# Substitutions in a minibinder against a LuxR-related regulator

The target was a LuxR C-terminal-related transcriptional regulator from Klebsiella quasipneumoniae, possibly a single domain of it.

Target sequence: PPADKLYIAIPDSYNLTRKETFLISLLMGGMPLCHVASTMQLTIKRVYYYRSRVLSKLAVKNNVELVTKVQGMVLRHYRQETGHEIVSLR

Starting binder sequence: EKENFQIFLMVSEDEFERALEFMEDLKEFRERRGRRVSIDVEEYRLPDGSISYFFFMRVSPRD

Backbone model:
Amino acid sequence: PPADKLYIAIPDSYNLTRKETFLISLLMGGMPLCHVASTMQLTIKRVYYYRSRVLSKLAVKNNVELVTKVQGMVLRHYRQETGHEIVSLR
Amino acid sequence: EKENFQIFLMVSEDEFERALEFMEDLKEFRERRGRRVSIDVEEYRLPDGSISYFFFMRVSPRD
């Protein structure tokens, strides 16, 4: 199966900012927070702030719950790549 | 389909052209179905010195 081109589709109602979606992408890749900070050109304190906001907006309590919830959204890319339309979710 | 989505994908430098083609195909597919679609791409340097690209797409109802 194509394992390397999964994308994330999150309903707009969660009110995530672009910076927050970028943070999610880095966290899903397992990036340590110090590397997240340097990549995003933020202080570690600001990274903690954005992560806290993401956890709250997604109504999850920790990184494990965050990853689990977002992984459920990633399967839409796999379906689209195998001929299933992501539109089937509308 | 009534819900707006934020769609995003992060890829390495060697994957950029395939990812761009994919995102543009997806954009065209959604636009044919009457949706407004925008794509933004940002370049990032990772701590190991490599370059990655962050694709961000918004799909919304056409006004």
């Amino acid at each position: 199966p194509p394992a390397d081109k999964l994308y994330i589709a999150i309903p707009d109602s969660y009110n995530l900012t672009r910076k927050e979606t970028f943070l999610i992408s880095l966290l899903m890749g397992g990036m340590p927070l110090c590397h997240v900070a340097s990549t995003m050109q933020l202080t570690i304190k600001r990274v903690y702030y954005y992560r806290s906001r993401v956890l709250s907006k997604l109504a999850v309590k920790n990184n494990v719950e965050l990853v689990t919830k977002v992984q459920g959204m990633v399967l839409r890319h796999y379906r689209q790549e195998t001929g299933h339309e992501i539109v089937s979710l509308r | 389909e009534k819900e707006n989505f934020q769609i995003f994908l992060m890829v390495s430098e060697d994957e950029f052209e395939r990812a761009l083609e994919f995102m543009e195909d997806l954009k065209e597919f959604r636009e044919r179905r009457g949706r407004r679609v925008s794509i933004d791409v940002e370049e990032y340097r990772l701590p190991d010195g490599s370059i990655s690209y962050f694709f961000f797409m918004r799909v919304s109802p056409r006004d």

All structures and binding outcomes here were computed, and none came from experiment.

## Round 1: M10F

The binder bearing M10F was predicted to outperform the starting design by a large margin. In the binder's first strand, Met10 had rested against target Phe22 and Leu26, and Phe10 kept both partners. A rigid aromatic ring probably suited this hydrophobic patch better than a flexible methionine. Binder Phe8 also gained contact with target Ser25, and binder Leu46 with target Thr39. This design became the template for further substitutions.

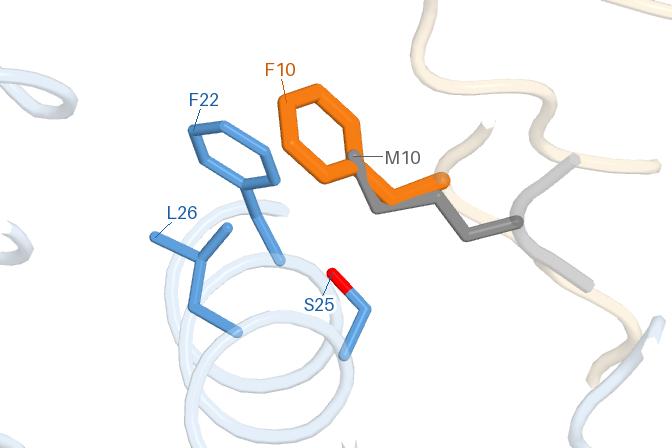
M10F beside target Phe22, Ser25 and Leu26, with the old side chain in gray, the new one in orange and target residues in blue. Dashes in these pictures mark polar contacts in a single prediction; the text goes by what most predictions agree on, which may be fewer bonds.

## Round 2: Y44F and F56K

With Y44F and F56K, the modelled interface became much weaker. Position 44, in the second strand, still met target Phe22 without its hydroxyl. In the third strand, Phe56 had lain against target Arg18 and Thr21, which Lys56 only grazed. Lost packing and a positive charge near Arg18 were plausible causes, although neither substitution was tested alone. A new salt bridge from binder Arg30 to target Glu81 did not compensate, and the template stayed unchanged.

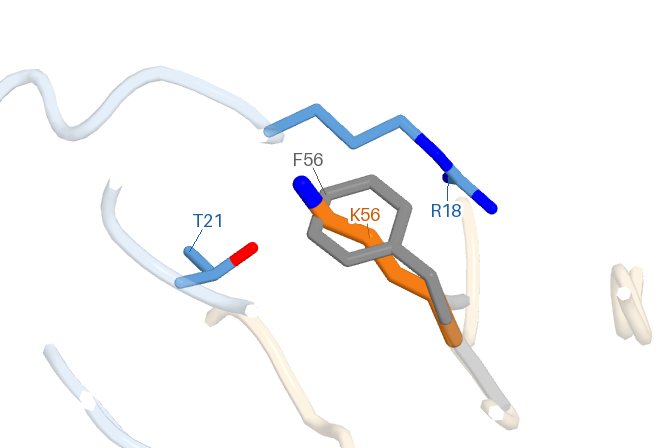
F56K with target Arg18 and Thr21.

## Round 3: L9V

The L9V variant was predicted to favour interaction with the target. Leu9, in the first strand, had touched target Leu6 and Tyr7, while Val9 touched only Tyr7. The pose shifted, and binder Glu3 and Phe5 lost their contacts with target Arg76. These losses did not explain the gain, though β-branched valine generally suits a strand and may have helped it settle. L9V was carried forward.

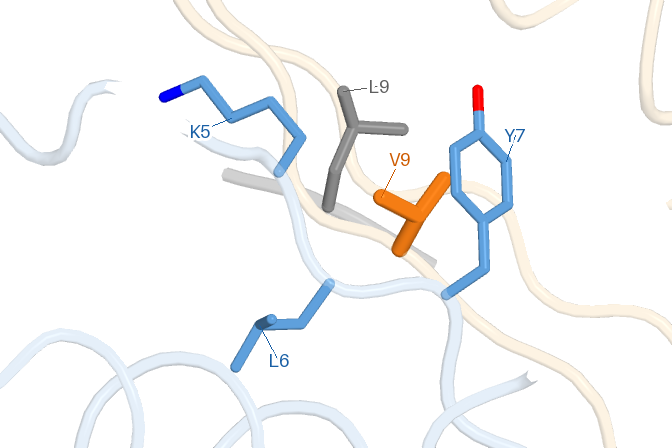
L9V with target Lys5, Leu6 and Tyr7.

## Round 4: R58Q and P61V

Predicted affinity rose with R58Q and P61V, both in the third strand. Arg58 had formed a salt bridge with target Asp12 in the starting design but had no stable partner in the template. Gln58 hydrogen-bonded to Asp12, while position 61 made no lasting contact as either residue. Binder Phe5 lost contact with target Ala9 and Ile10, and binder Gln6 lost a backbone hydrogen bond to Asp12.

The glutamine's new bond may have helped, as may replacing a proline, which fits poorly in strands. Their contributions could not be separated, and both entered the template.

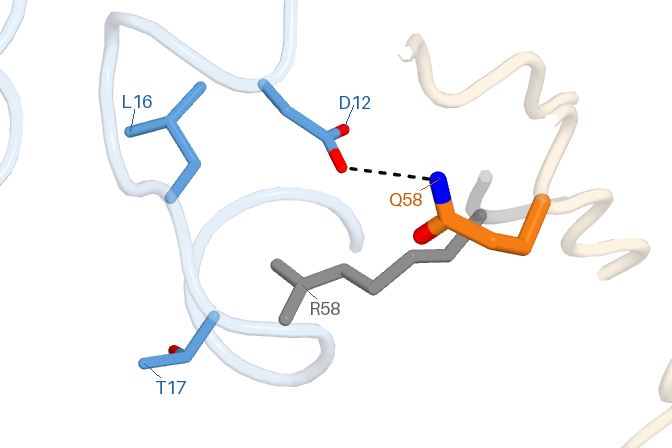
R58Q with target Asp12, Leu16 and Thr17.

## Round 5: F22R

The binder bearing F22R performed like the template in the prediction. Binder Phe22, in the helix, had packed against target Tyr7 and Leu75. Arg22 retained Tyr7 and exchanged Leu75 for a salt bridge with target Asp4, apparently an even trade. It was not adopted.

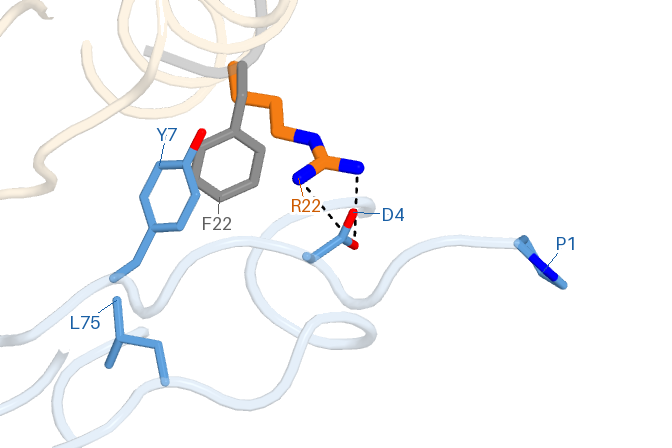
Binder substitution F22R with target Asp4, Tyr7 and Leu75.

## Round 6: R33K

R33K left the modelled interface neither stronger nor weaker. Neither side chain at this helix position engaged the target consistently, and the charge was conserved. The template kept Arg33.

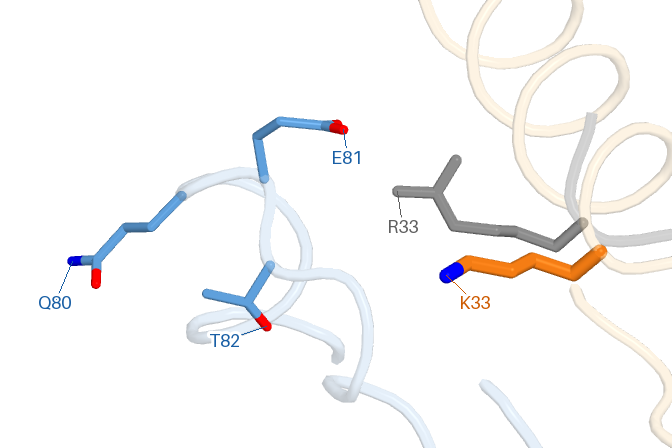
R33K with target Gln80, Glu81 and Thr82.

## Round 7: F54L

With F54L, the predicted interaction was strongly disfavoured. Phe54, in the third strand, had covered target Thr21 and Phe22. Leu54 kept Phe22 but touched Arg18 in place of Thr21. Binder Gln6 also lost its hydrogen bond to the backbone of target Leu16, binder Phe8 left target Ser25, and binder Pro47 moved from target His35 to Ser38. The broad ring seemed to seat the binder's sheet against the target helix in a way leucine could not. Phe54 was retained.

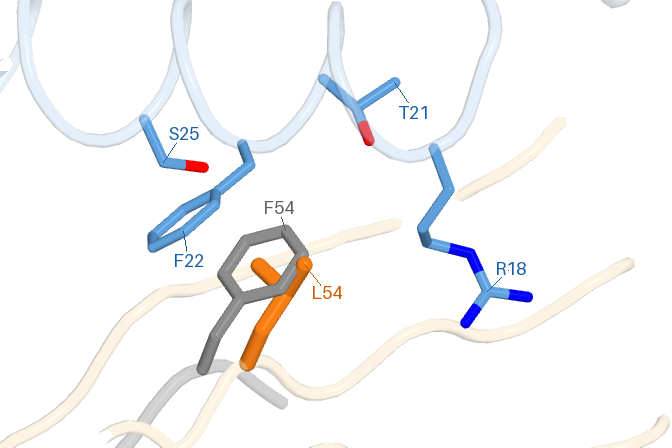
F54L with target Arg18, Thr21, Phe22 and Ser25.

## Round 8: E3Q

Computed affinity was essentially flat with E3Q. Glu3, in the N-terminal loop, had rested on target Pro11, which Gln3 only brushed, and binder Leu26 gained contact with target Ile86. The acidic charge appeared dispensable, but the substitution was not kept.

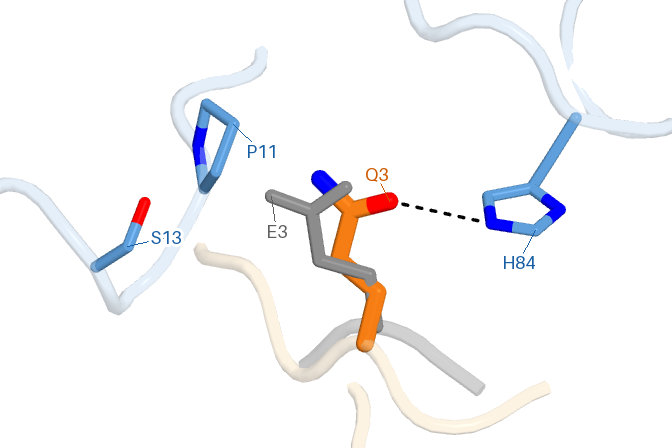
E3Q with target Pro11, Ser13 and His84.

## Round 9: F8Y and F22G

The binder bearing F8Y and F22G was predicted to fall far below the template. In the first strand, Tyr8 preserved the backbone hydrogen bond to target Ile8 and most of the packing of Phe8, but lost target Ile24. In the helix, Gly22 gave up Leu75 and scarcely reached Tyr7 and His77 on the target. Binder Val11 and Leu46 also lost target Lys5 and Thr39, respectively, although binder Phe5 and Gln6 recovered the contacts lost in round 4.

A hydroxyl in a largely hydrophobic site could have been costly, as could glycine, which removes packing and tends to destabilise helices. Both substitutions were discarded.

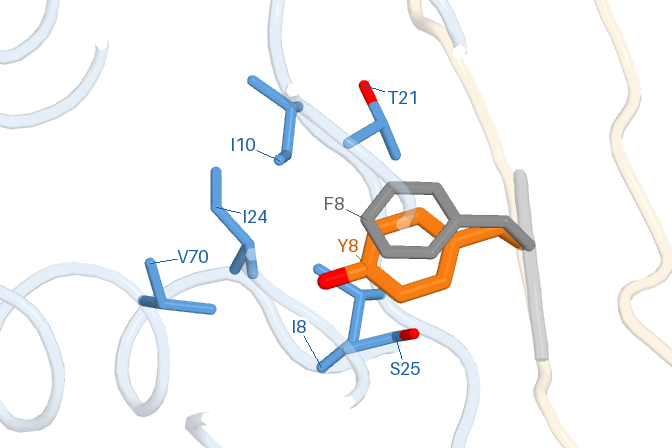
F8Y with target Ile8, Ile10, Thr21, Ile24, Ser25 and Val70.

## Round 10: R35Y

With R35Y, the modelled interface kept about the same strength. This second-strand position had no persistent target contact before or after, so the new ring apparently found nothing to pack against. The template was unchanged.

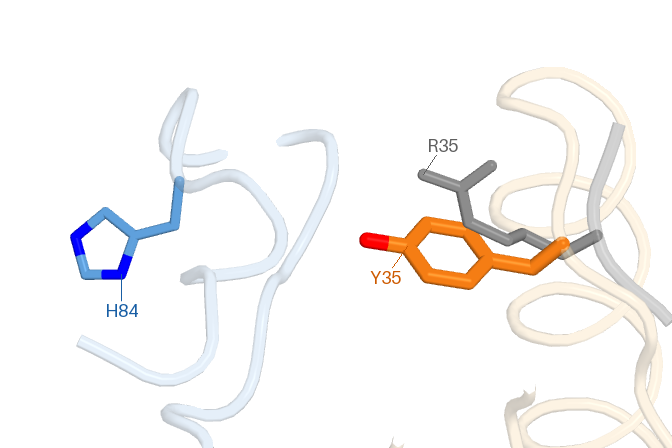
R35Y with target His84.

## Round 11: R35K

The R35K variant left the predicted interaction largely unaffected. Lysine, like arginine and tyrosine, found no stable partner, suggesting that position 35 contributed little with or without a charge. Arg35 stayed.

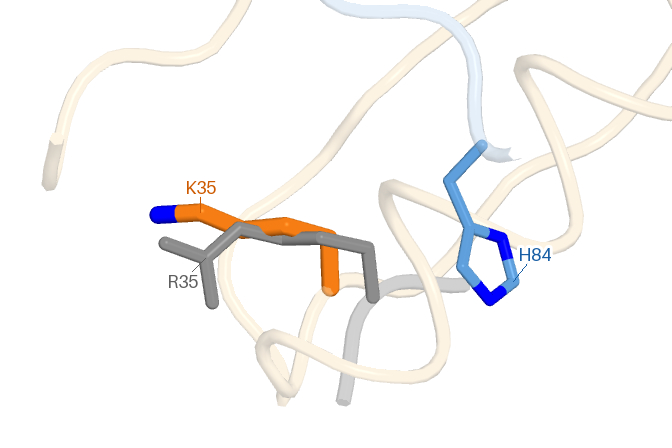
R35K with target His84.

## Round 12: F22L and F56W

Predicted affinity held level with F22L and F56W. Leu22 maintained the binder helix's contact with target Tyr7 and met His77 instead of Leu75. On the third strand, Trp56 packed against target Arg18 but lost Thr21. Together with round 5, this suggested that position 22 accepted varied side chains able to reach Tyr7. Position 56 seemed to tolerate another aromatic, though opposing effects could have cancelled. Neither substitution was adopted.

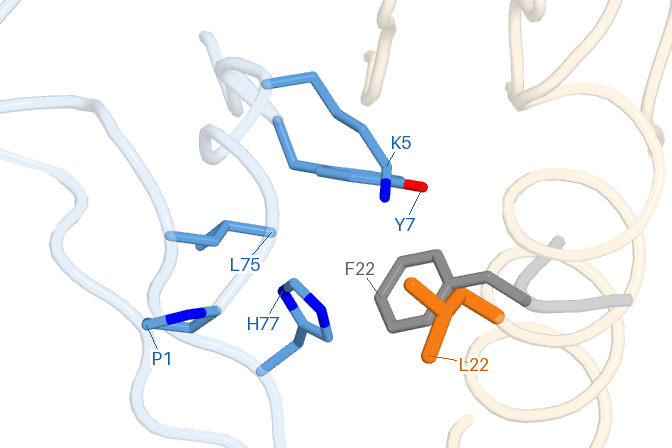
Binder substitution F22L with target Lys5, Tyr7, Leu75 and His77.

## Round 13: F29V

The binder bearing F29V was predicted to match the template closely. Phe29, in the helix, had only skimmed target Glu81, and Val29 made no regular contact, so there was probably little to lose. The template kept Phe29.

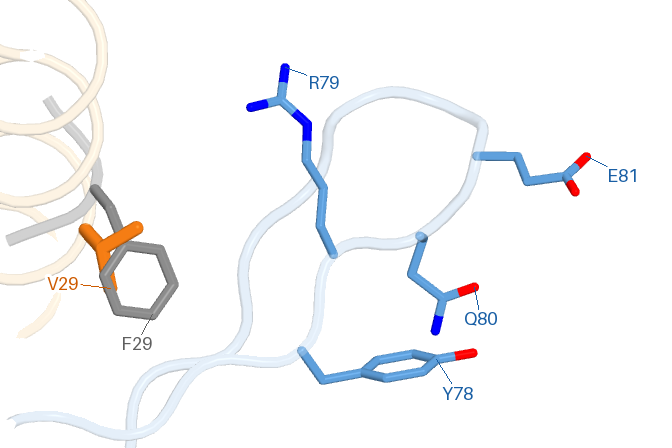
F29V with target Tyr78, Arg79, Gln80 and Glu81.

## Round 14: F5W and L46A

With F5W and L46A, the modelled interface became weaker. In the first strand, Phe5 had touched target Pro11 and Ile86. Trp5 left Ile86 and spread across Ala9, Ile10, Pro11, Arg76 and His77. In the second strand, Ala46 lost the leucine's contact with target Thr39, and neighbouring Pro47 lost target His35. Binder Glu3 exchanged target Pro11 for a salt bridge with Arg76, and binder Gln6 gained contact with target Asp12.

The losses around position 46 may have outweighed these additions, or tryptophan may have fitted poorly despite its reach. The pair was dropped without either being tested alone.

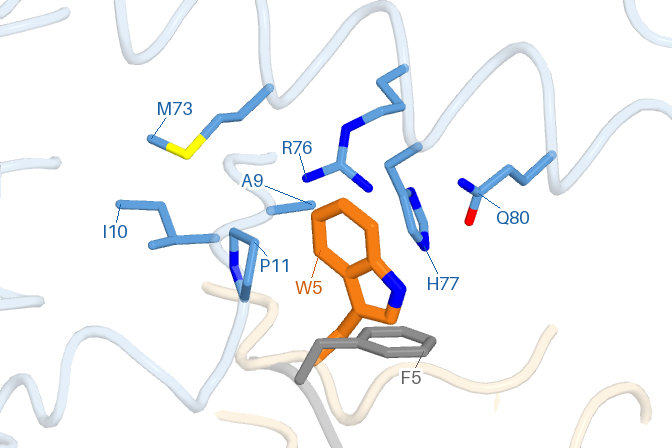
F5W with target Ala9, Ile10, Pro11, Arg76 and His77.

## Round 15: E1R and R30Q

The variant with E1R and R30Q left the computed interaction much as before. Terminal position 1 had no settled contact with either charge. In the helix, Arg30 had lightly touched target His84 and Ile86, while Gln30 grazed Val87, which binder Phe29 now also contacted. These peripheral changes seemed to matter little and were not carried forward.

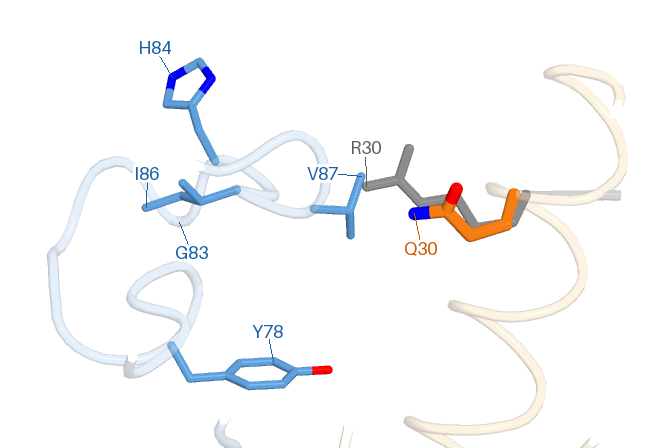
R30Q with target His84, Ile86 and Val87.

## Round 16: F8Y

Predicted affinity fell with F8Y alone. As in round 9, Tyr8 kept its backbone bond to target Ile8 and its packing against Ile8, Ile10, Thr21 and Ser25, but lost Ile24. The site probably accommodated the polar hydroxyl poorly. The decline was smaller than in round 9, on the same template, implying that F22G had added a cost of its own. Phe8 was retained.

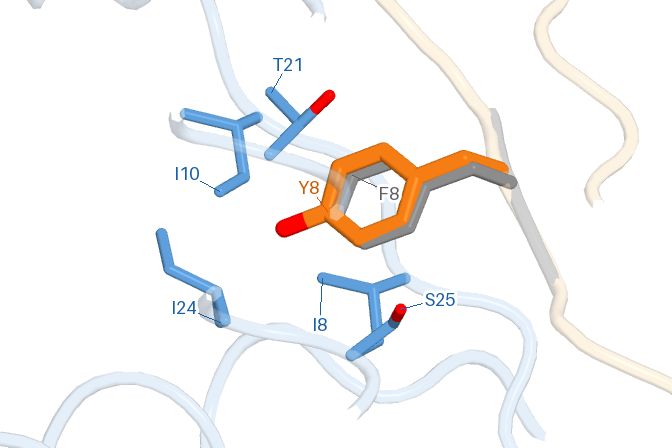
F8Y with target Ile8, Ile10, Thr21, Ile24 and Ser25.

## Round 17: E1T

The binder bearing E1T was predicted to perform much like the template. Glu1 had lacked a stable partner, and Thr1 made only glancing contact with target Arg90, consistent with a loosely held terminus. The substitution was not kept.

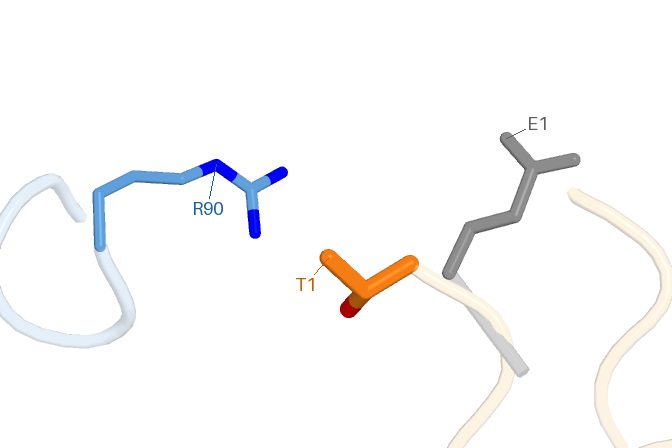
E1T with target Arg90, with the old binder laid onto the new pose.

## The final design

The best design was the template from round 4, carrying L9V, M10F, R58Q and P61V. It was predicted to bind far better than the starting design, and its interface was modelled with confidence.

Final binder sequence: EKENFQIFVFVSEDEFERALEFMEDLKEFRERRGRRVSIDVEEYRLPDGSISYFFFMQVSVRD

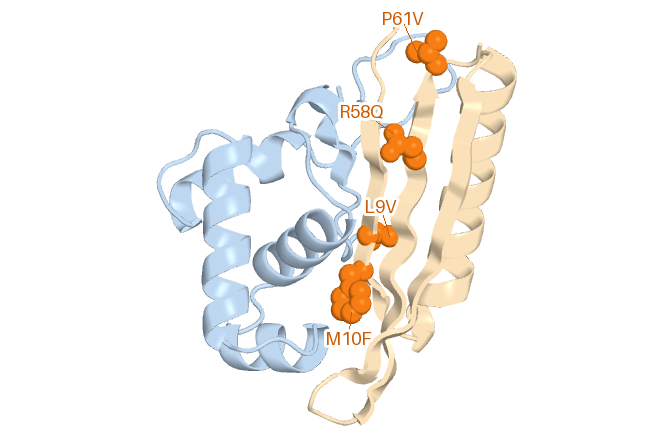
The final complex, with the target in pale blue, the binder in pale orange and side chains differing from the start as orange spheres.

## What the predictions favoured at this target

The predictions favoured a binder strand paired with the target's, through backbone hydrogen bonds from binder Gln6 and Phe8 to target Ile10 and Ile8, extended by binder Asn4 to target Asp12. Phenylalanines carried the central packing: binder Phe8 against target Ile8, Ile10, Thr21, Ile24 and Ser25, binder Phe10 against target Phe22 and Leu26, and binder Phe54 against target Thr21 and Phe22. Valine was preferred to leucine at binder position 9, beside target Tyr7.

Around this core, binder Asp40 and Glu42 formed salt bridges with target Arg18, though neither was varied. Evidence from paired substitutions was consistent with an aromatic at binder position 56, leucine at 46 against target Thr39, and glutamine at 58 towards target Asp12, accompanied by Val61. Binder position 22 appeared to need a side chain that reached target Tyr7, while positions 1, 3, 29, 30, 33 and 35 tolerated the changes tried.

The clearest substitutions to avoid in these predictions were F54L and F8Y, followed by F22G. The pairs Y44F with F56K and F5W with L46A were also disfavoured, without the responsible member being identified.